Client: The target is a lipoate--protein ligase from a Candidatus Diapherotrites archaeon.

Target sequence: MYKIPQGKLVKIELDFDPKGKLIEAVKVTGDFFIYPEDSIRMIENRFMGLPLDKKFMAESLSGFLAENEIQVFGFSPEDLAHAILMAAGMEK

Starting nanobody, numbered sequentially: QVQLQESGGGLVQAGGSLRLSCAASGNIFSSGPMGWYRQAPGKEREFVAAILSSGLAAYADSVKGRFTISRDNAKNTVYLQMNSLKPEDTAVYYCASGNGRYWGQGTQVTVSS

Folding the sequences together gives this model.
């Protein structure tokens, strides 16, 4: 469980390839709202196969949200990328 | 139907350079990240590099500083410039789209000592 910089809590369940540093699966839960409803699964699926690189993950998510008209309240793309890296043991 | 075609593989001496190309057909070029993966005999496929439509790139640690990924959106083509090649870089290199959803047939790169 990880605290985002603005005091929100996000829980990350992460499977990744430690050798290649690729995301295999991610599940995101916590204190946030997302529209359209159930778009969190689309976000989780977008992360499959992405490298564990903060800027790459954040920019990929930002573009995905805009392309699909998804709104998230409670975390930014950068916040989520940071939380994923913390779950992988690559940031504090 | 999506098609990815790699080219530019071959035999090169250690320390040499090679440039791979991946031509994409259909409407997949802007749907997500494009990237390069490789697989050596008897090993699992591994990530090499990926690039977003913005030009932001990410690399595996083993190739940072030696390989450069780039894209030409007008030509629907992704490139991998491989410099300072080592025998450990020997593998079949695959172009991939959509976080690995679509794959090319691969191009062999062999680096001799």
């Amino acid at each position: 469980m990880y605290k985002i910089p603005q005091g929100k809590l996000v829980k990350i369940e992460l499977d990744f390839d430690p050798k290649g540093k690729l995301i295999e699966a991610v599940k995101v839960t916590g204190d946030f709202f997302i529209y359209p409803e159930d778009s969190i699964r689309m976000i989780e699926n977008r992360f499959m196969g992405l490298p564990l690189d903060k800027k790459f993950m954040a920019e990929s998510l930002s573009g995905f949200l805009a392309e699909n008209e998804i709104q998230v309240f409670g975390f930014s793309p950068e916040d989520l990328a940071h939380a994923i890296l913390m779950a992988a043991g690559m940031e504090k | 139907q999506v098609q990815l075609q790699e080219s530019g593989g071959g035999l090169v001496q250690a320390g040499g350079s090679l440039r791979l190309s991946c031509a994409a057909s259909g409407n997949i070029f802007s749907s997500g990240p494009m990237g390069w993966y490789r697989q050596a005999p008897g090993k699992e496929r591994e990530f090499v590099a990926a690039i977003l439509s913005s030009g932001l790139a990410a690399y595996a640690d083993s190739v940072k500083g030696r390989f450069t990924i780039s894209r030409d959106n007008a030509k629907n083509t992704v490139y991998l410039q491989m410099n300072s090649l080592k025998p450990e870089d020997t593998a079949v290199y695959y172009c991939a789209s959509g976080n690995g959803r679509y794959w090319g047939q691969g191009t062999q790169v062999t680096v001799s000592s």

Consultant: All the structures here are computed, so every effect on binding is a prediction rather than a measurement.

Client: What does P33→R + I51→F do to the starting nanobody?

Consultant: Predicted binding is greatly reduced. The binder's P33, in CDR1, rests against target F56, while its I51, in CDR2, only grazes that ring. The variant has no reliable placement. A long, charged arginine may suit this nonpolar spot poorly, but either replacement could be responsible. The starting design remains the reference.

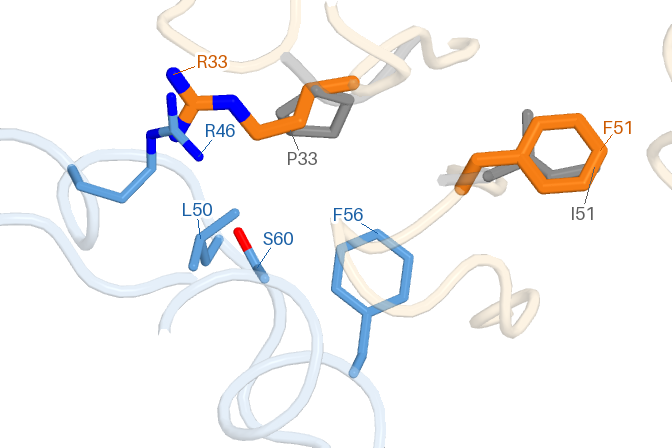
P33→R + I51→F laid onto the reference pose near target R46, L50, F56 and S60, with old side chains gray, new ones orange and target residues blue. Throughout, dashed lines are the polar contacts of just the one model drawn; a bond that most other predictions lack is treated as absent in the text.

Client: And L56→G, in CDR2?

Consultant: That is a large predicted loss. The binder's leucine lies against K55, F56 and E59 on a target helix. Glycine removes the side chain and loosens the backbone, and no dependable binding arrangement emerges. This part of the helix probably needs nonpolar cover.

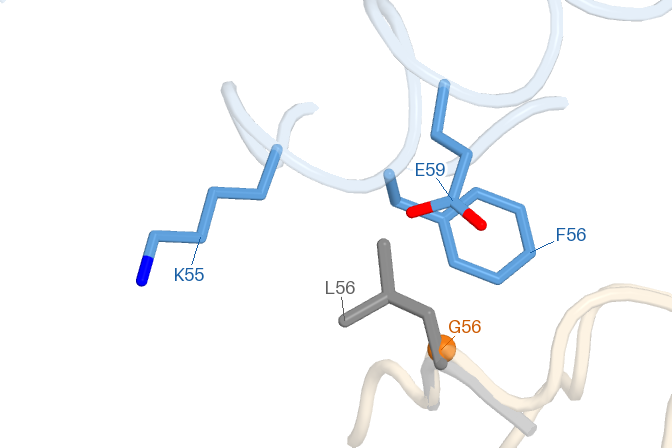
L56→G laid onto the reference pose beside target K55, F56 and E59.

Client: How does S31→T fare in CDR1?

Consultant: It comes out behind in the prediction. The binder's S31 makes a backbone hydrogen bond to target R46. Threonine keeps the hydroxyl and adds a methyl group, yet the complex becomes uncertain. Branching might disturb the loop, though the contacts don't settle the cause.

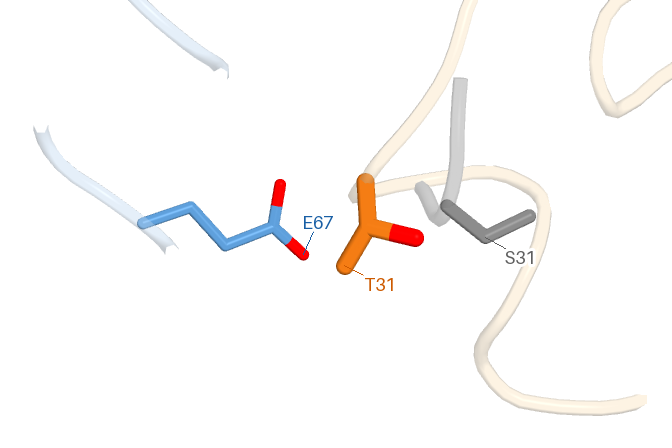
S31→T with target E67.

Client: What about G32→F + P33→L?

Consultant: This variant is predicted to bind much more weakly. In the reference, binder G32 brushes target R46 and P33 meets target F56; afterward, the nanobody cannot be placed reliably. Glycine permits unusual backbone angles and proline restricts them, so replacing both may reshape CDR1 as well as crowd it. Their effects can't be separated.

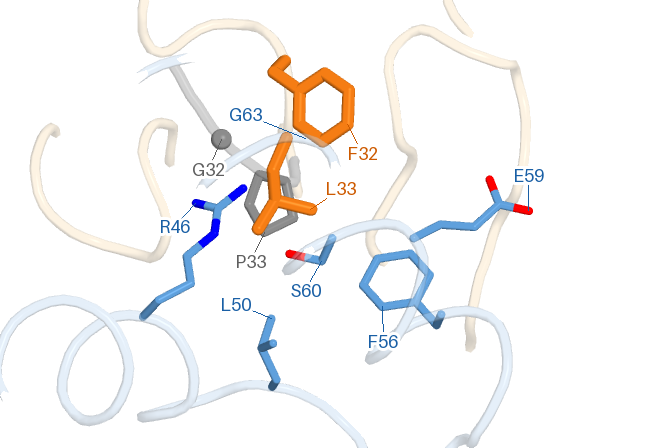
G32→F + P33→L among target residues including R46, L50 and F56.

Client: What happens with N99→D in CDR3?

Consultant: Predicted binding falls sharply. The binder's N99 hydrogen-bonds to the backbone of target R46 and M48, whereas the aspartate variant has no trustworthy pose. Asparagine's amide can donate hydrogen bonds to backbone carbonyls. Aspartate is similar in size but negatively charged and cannot donate, which likely explains the loss.

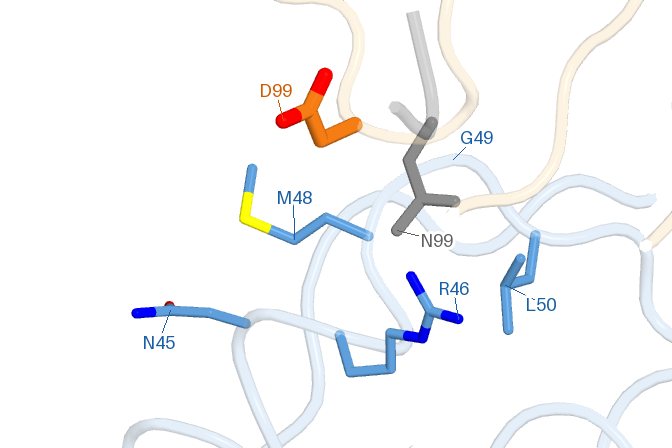
N99→D near target N45, R46 and M48.

Client: And L56→K?

Consultant: It is expected to be a far weaker binder. Leucine's contacts with target K55, F56 and E59 give way to an unresolved interface. Lysine could in principle pair with E59, but it also brings positive charge near K55 and lacks leucine's branched nonpolar shape, which may matter more.

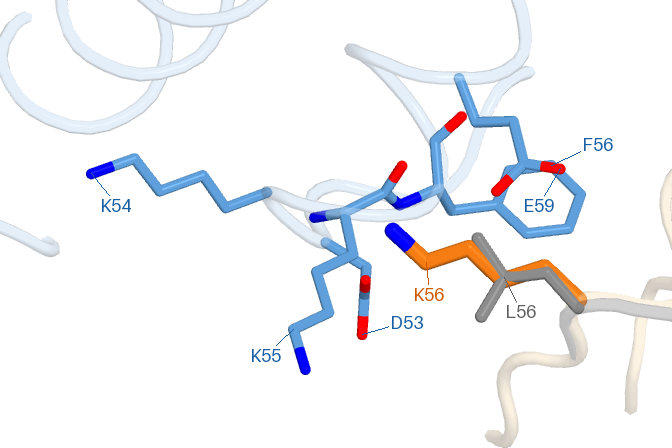
L56→K laid onto the reference pose near target K55, F56 and E59.

Client: What comes of S54→N + L56→F, both in CDR2?

Consultant: The pair comes out far behind in the prediction. Binder S54 hydrogen-bonds to target E59, next to where L56 lies on the helix, and the variant finds no convincing fit. Asparagine may misplace the hydrogen bond, or phenylalanine may be too bulky despite being nonpolar.

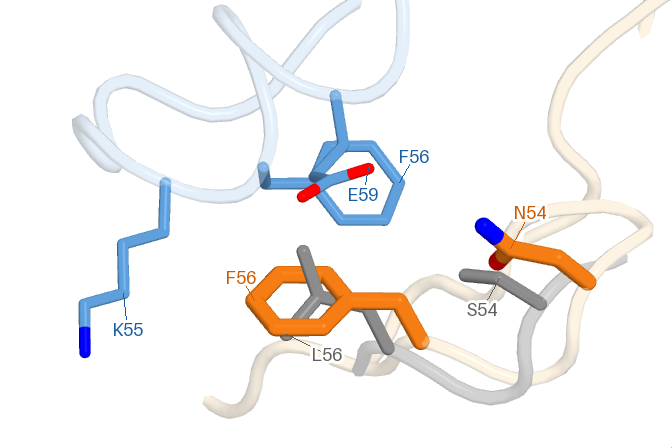
S54→N + L56→F beside target K55, F56 and E59.

Client: How about A50→Y + I51→F?

Consultant: The predicted loss is large. The binder's A50, in CDR2, sits against target F56, which I51 hardly reaches. With both aromatic rings added, the binding position is uncertain. Tyrosine could overfill the space, or phenylalanine could disturb the nanobody's own packing; this trial can't tell which.

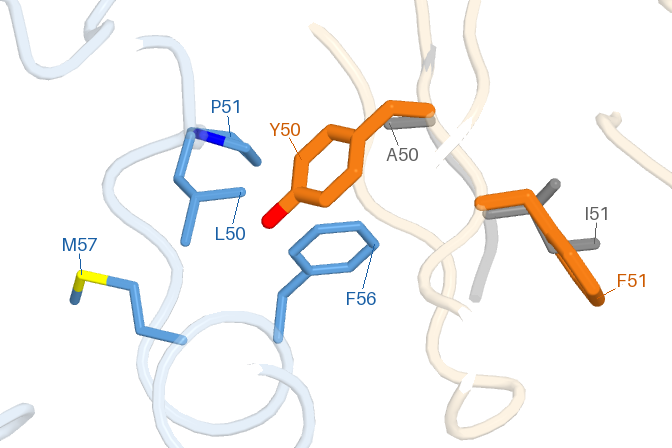
A50→Y + I51→F laid onto the reference pose near target L50, P51 and F56.

Client: And P33→Y + S54→Y?

Consultant: Predicted binding is strongly reduced. Binder P33 contacts target F56 and S54 bonds to target E59, but no credible complex forms in the prediction with tyrosines there. Both sites may lack room for a ring, and tyrosine's hydroxyl sits much farther out than serine's. Neither replacement is isolated.

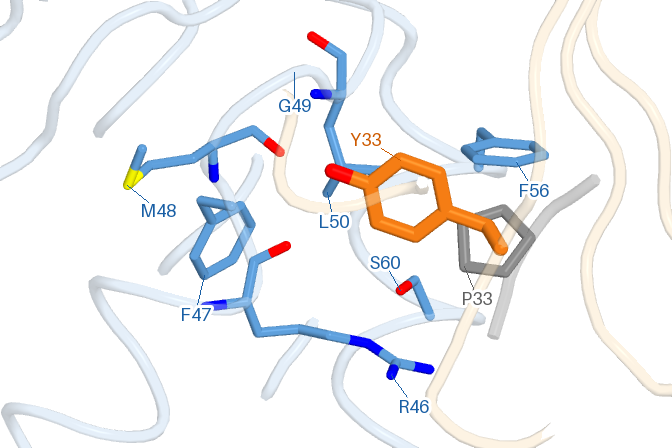
P33→Y near target residues including R46, L50 and F56.

Client: What does A50→L + L52→M give?

Consultant: A variant predicted to bind far more weakly. Binder A50 and L52, both in CDR2, share target F56, and L52 also reaches E59 and S60. The new side chains are still nonpolar, yet the placement is unreliable. Added bulk or methionine's flexibility might spoil the fit, but the pair doesn't show which replacement is responsible.

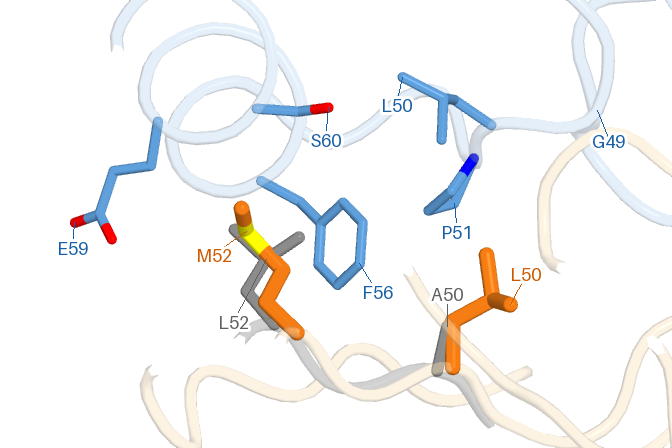
A50→L + L52→M near target P51, F56, E59 and S60.

Client: What about R101→E in CDR3?

Consultant: Predicted binding is reduced, so the starting design is still the reference. Binder R101 has no consistent contact with the target, and the glutamate variant has no clear pose. The contacts don't explain this, though reversing the charge might affect loop shape or longer-range attraction.

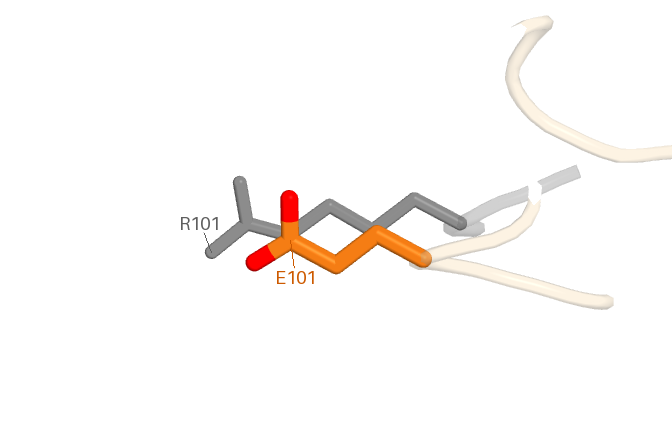
R101→E, with no target residue close enough to be drawn.

Client: And L56→V + G100→R?

Consultant: Predicted binding is improved, and this becomes the reference. Binder V56 keeps leucine's contacts with target K55, F56 and E59, although the S54 hydrogen bond to E59 drops out. In CDR3, G100 has no lasting target contact, while R100 just grazes target G49. Valine evidently supplies enough nonpolar surface, and arginine may help through charge or loop shape, but neither can take the credit alone.

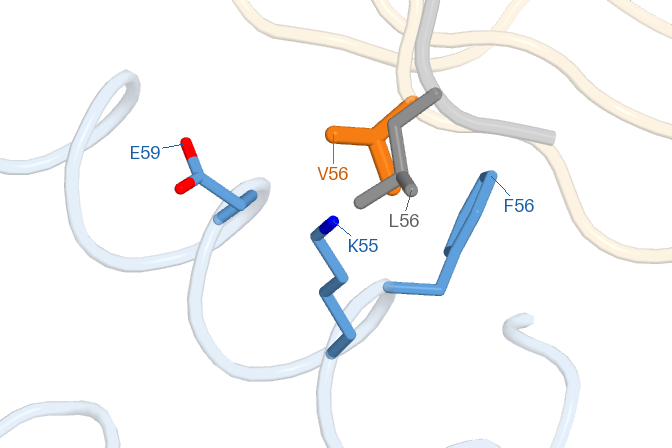
L56→V against target K55, F56 and E59.

Client: How does F29→I + L52→I compare with that?

Consultant: It comes out ahead in the prediction, and both replacements carry forward. Binder position 29, in CDR1, makes no regular target contact before or after. I52 touches target F56, E59 and S60 just as leucine does. Its branching near the backbone may give a snugger fit, or I29 may settle CDR1; the unchanged contacts leave this open.

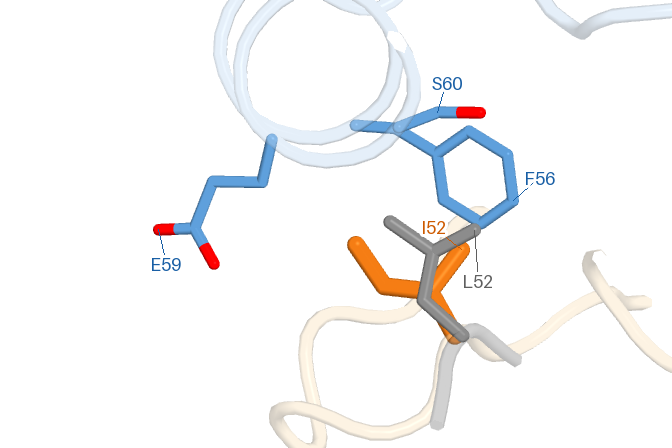
L52→I against target F56, E59 and S60.

Client: What does N99→Q do?

Consultant: It gives a predicted gain and joins the reference. Going into this trial, binder N99 bonds to the backbone of target N45 and M48. Q99 keeps those bonds, adds one to the backbone of R46 and also lies against that residue. Glutamine retains the amide donor that aspartate lacks, and its extra methylene probably lets it reach this stretch better.

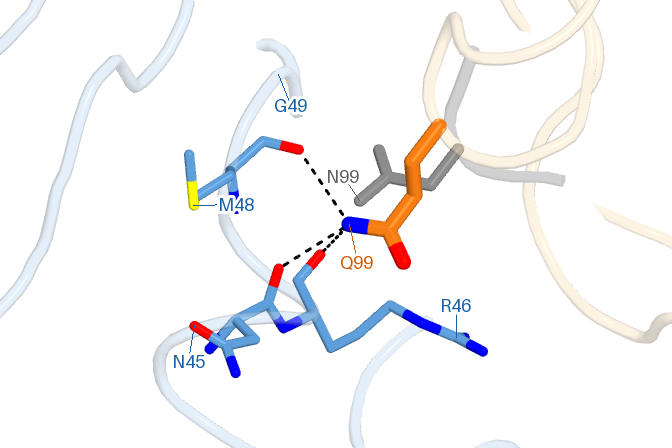
N99→Q beside target N45, R46, M48 and G49.

Client: And I52→L + V56→A?

Consultant: Predicted binding drops steeply, so neither is kept. Binder I52 and V56 together cover target K55, F56, E59 and S60, and the variant has no secure placement. Leucine at 52 is compatible with earlier references, so suspicion falls on alanine, which, like glycine, may be too small at 56. That remains an inference, since both change together.

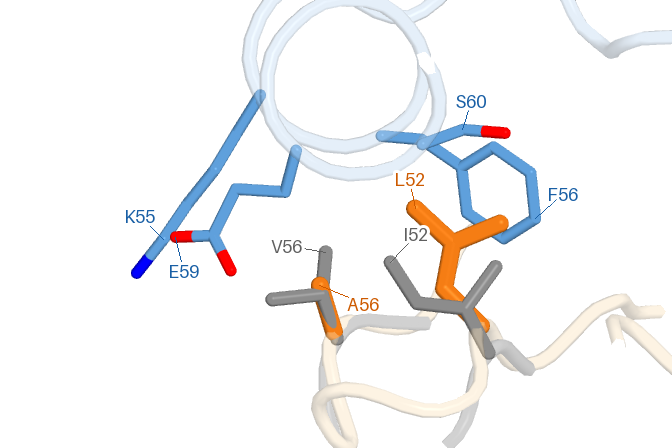
I52→L + V56→A laid onto the reference pose near target K55, F56, E59 and S60.

Client: What about S54→T?

Consultant: Predicted binding is essentially unchanged, and the reference keeps serine. Binder S54 is again hydrogen-bonded to target E59 in this reference, and threonine makes the same bond. A hydroxyl close to the backbone seems to suit that carboxylate, with little effect from the extra methyl.

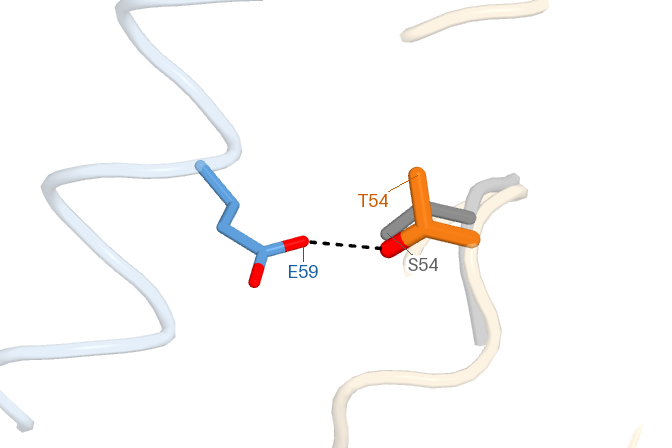
S54→T beside target E59.

Client: How does A50→L fare by itself?

Consultant: It is predicted to bind more tightly and becomes the reference. The binder's new leucine contacts target F56, as alanine does, and probably covers more of the ring. That gain comes despite binder F47 losing contact with target P51, and binder A58 with target D53. The earlier loss with A50→L + L52→M may therefore reflect the methionine, the combination or the different surrounding residues.

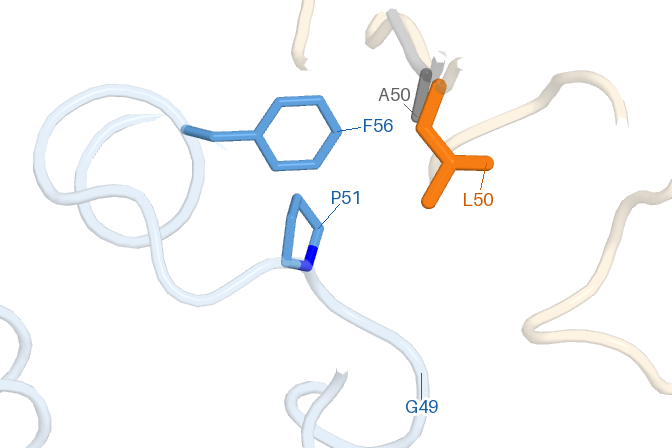
A50→L near target G49, P51 and F56.

Client: And I52→N?

Consultant: That is expected to be a much weaker binder, and the reference stands. Binder I52 lies against target F56 and E59. N52 still touches F56 and hydrogen-bonds to target S60, while binder L50 gains contact with target P51. However, the contact from position 52 to E59 disappears, as does the S54 hydrogen bond to it. The new polar bond apparently cannot make up for these losses and for a less nonpolar neighbor beside the ring.

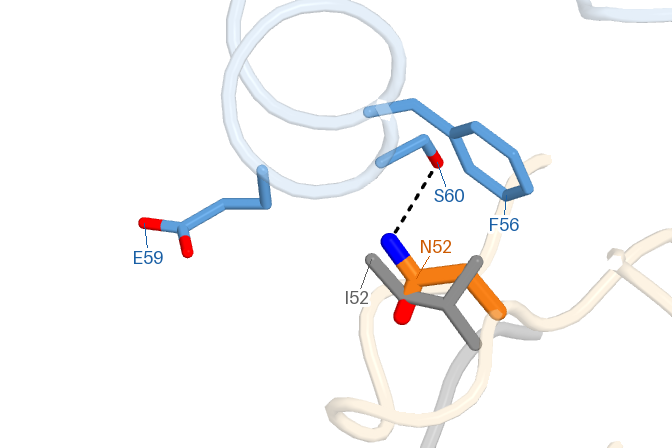
I52→N near target F56, E59 and S60.

Client: Which design is best overall?

Consultant: The one carrying F29→I + A50→L + L52→I + L56→V + N99→Q + G100→R. It comes out far ahead of the starting design in the prediction, with a confidently modeled interface.

Final sequence: QVQLQESGGGLVQAGGSLRLSCAASGNIISSGPMGWYRQAPGKEREFVALIISSGVAAYADSVKGRFTISRDNAKNTVYLQMNSLKPEDTAVYYCASGQRRYWGQGTQVTVSS

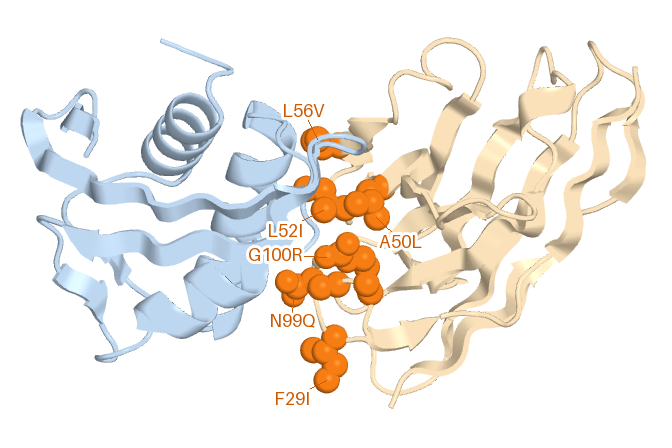
The whole final complex, with the target pale blue, the binder pale orange and side chains that differ from the start as orange spheres.

Client: So what does this target want from a binder?

Consultant: The predictions favor a close nonpolar fit around target F56, supplied by binder P33, L50, I52, V56 and A58. Medium-sized aliphatic side chains suit positions 50, 52 and 56. Binder P33 also meets target L50, A58 meets target P51, and framework F47 rests on target L22.

Around that patch, they favor well-placed polar groups: glutamine at binder 99 for the backbone of target N45, R46 and M48, and serine or threonine at binder 54 for target E59. In the final model, binder S31 also hydrogen-bonds to target E67 and R100 forms a salt bridge with target E24, though R100's contribution is never isolated.

They disfavor glycine or lysine at binder 56, asparagine at 52, threonine at 31, and acidic residues at 99 or 101. Every variant that replaces P33 or adds an aromatic ring to CDR1 or CDR2 is also predicted to bind much more weakly, although those replacements all come in pairs.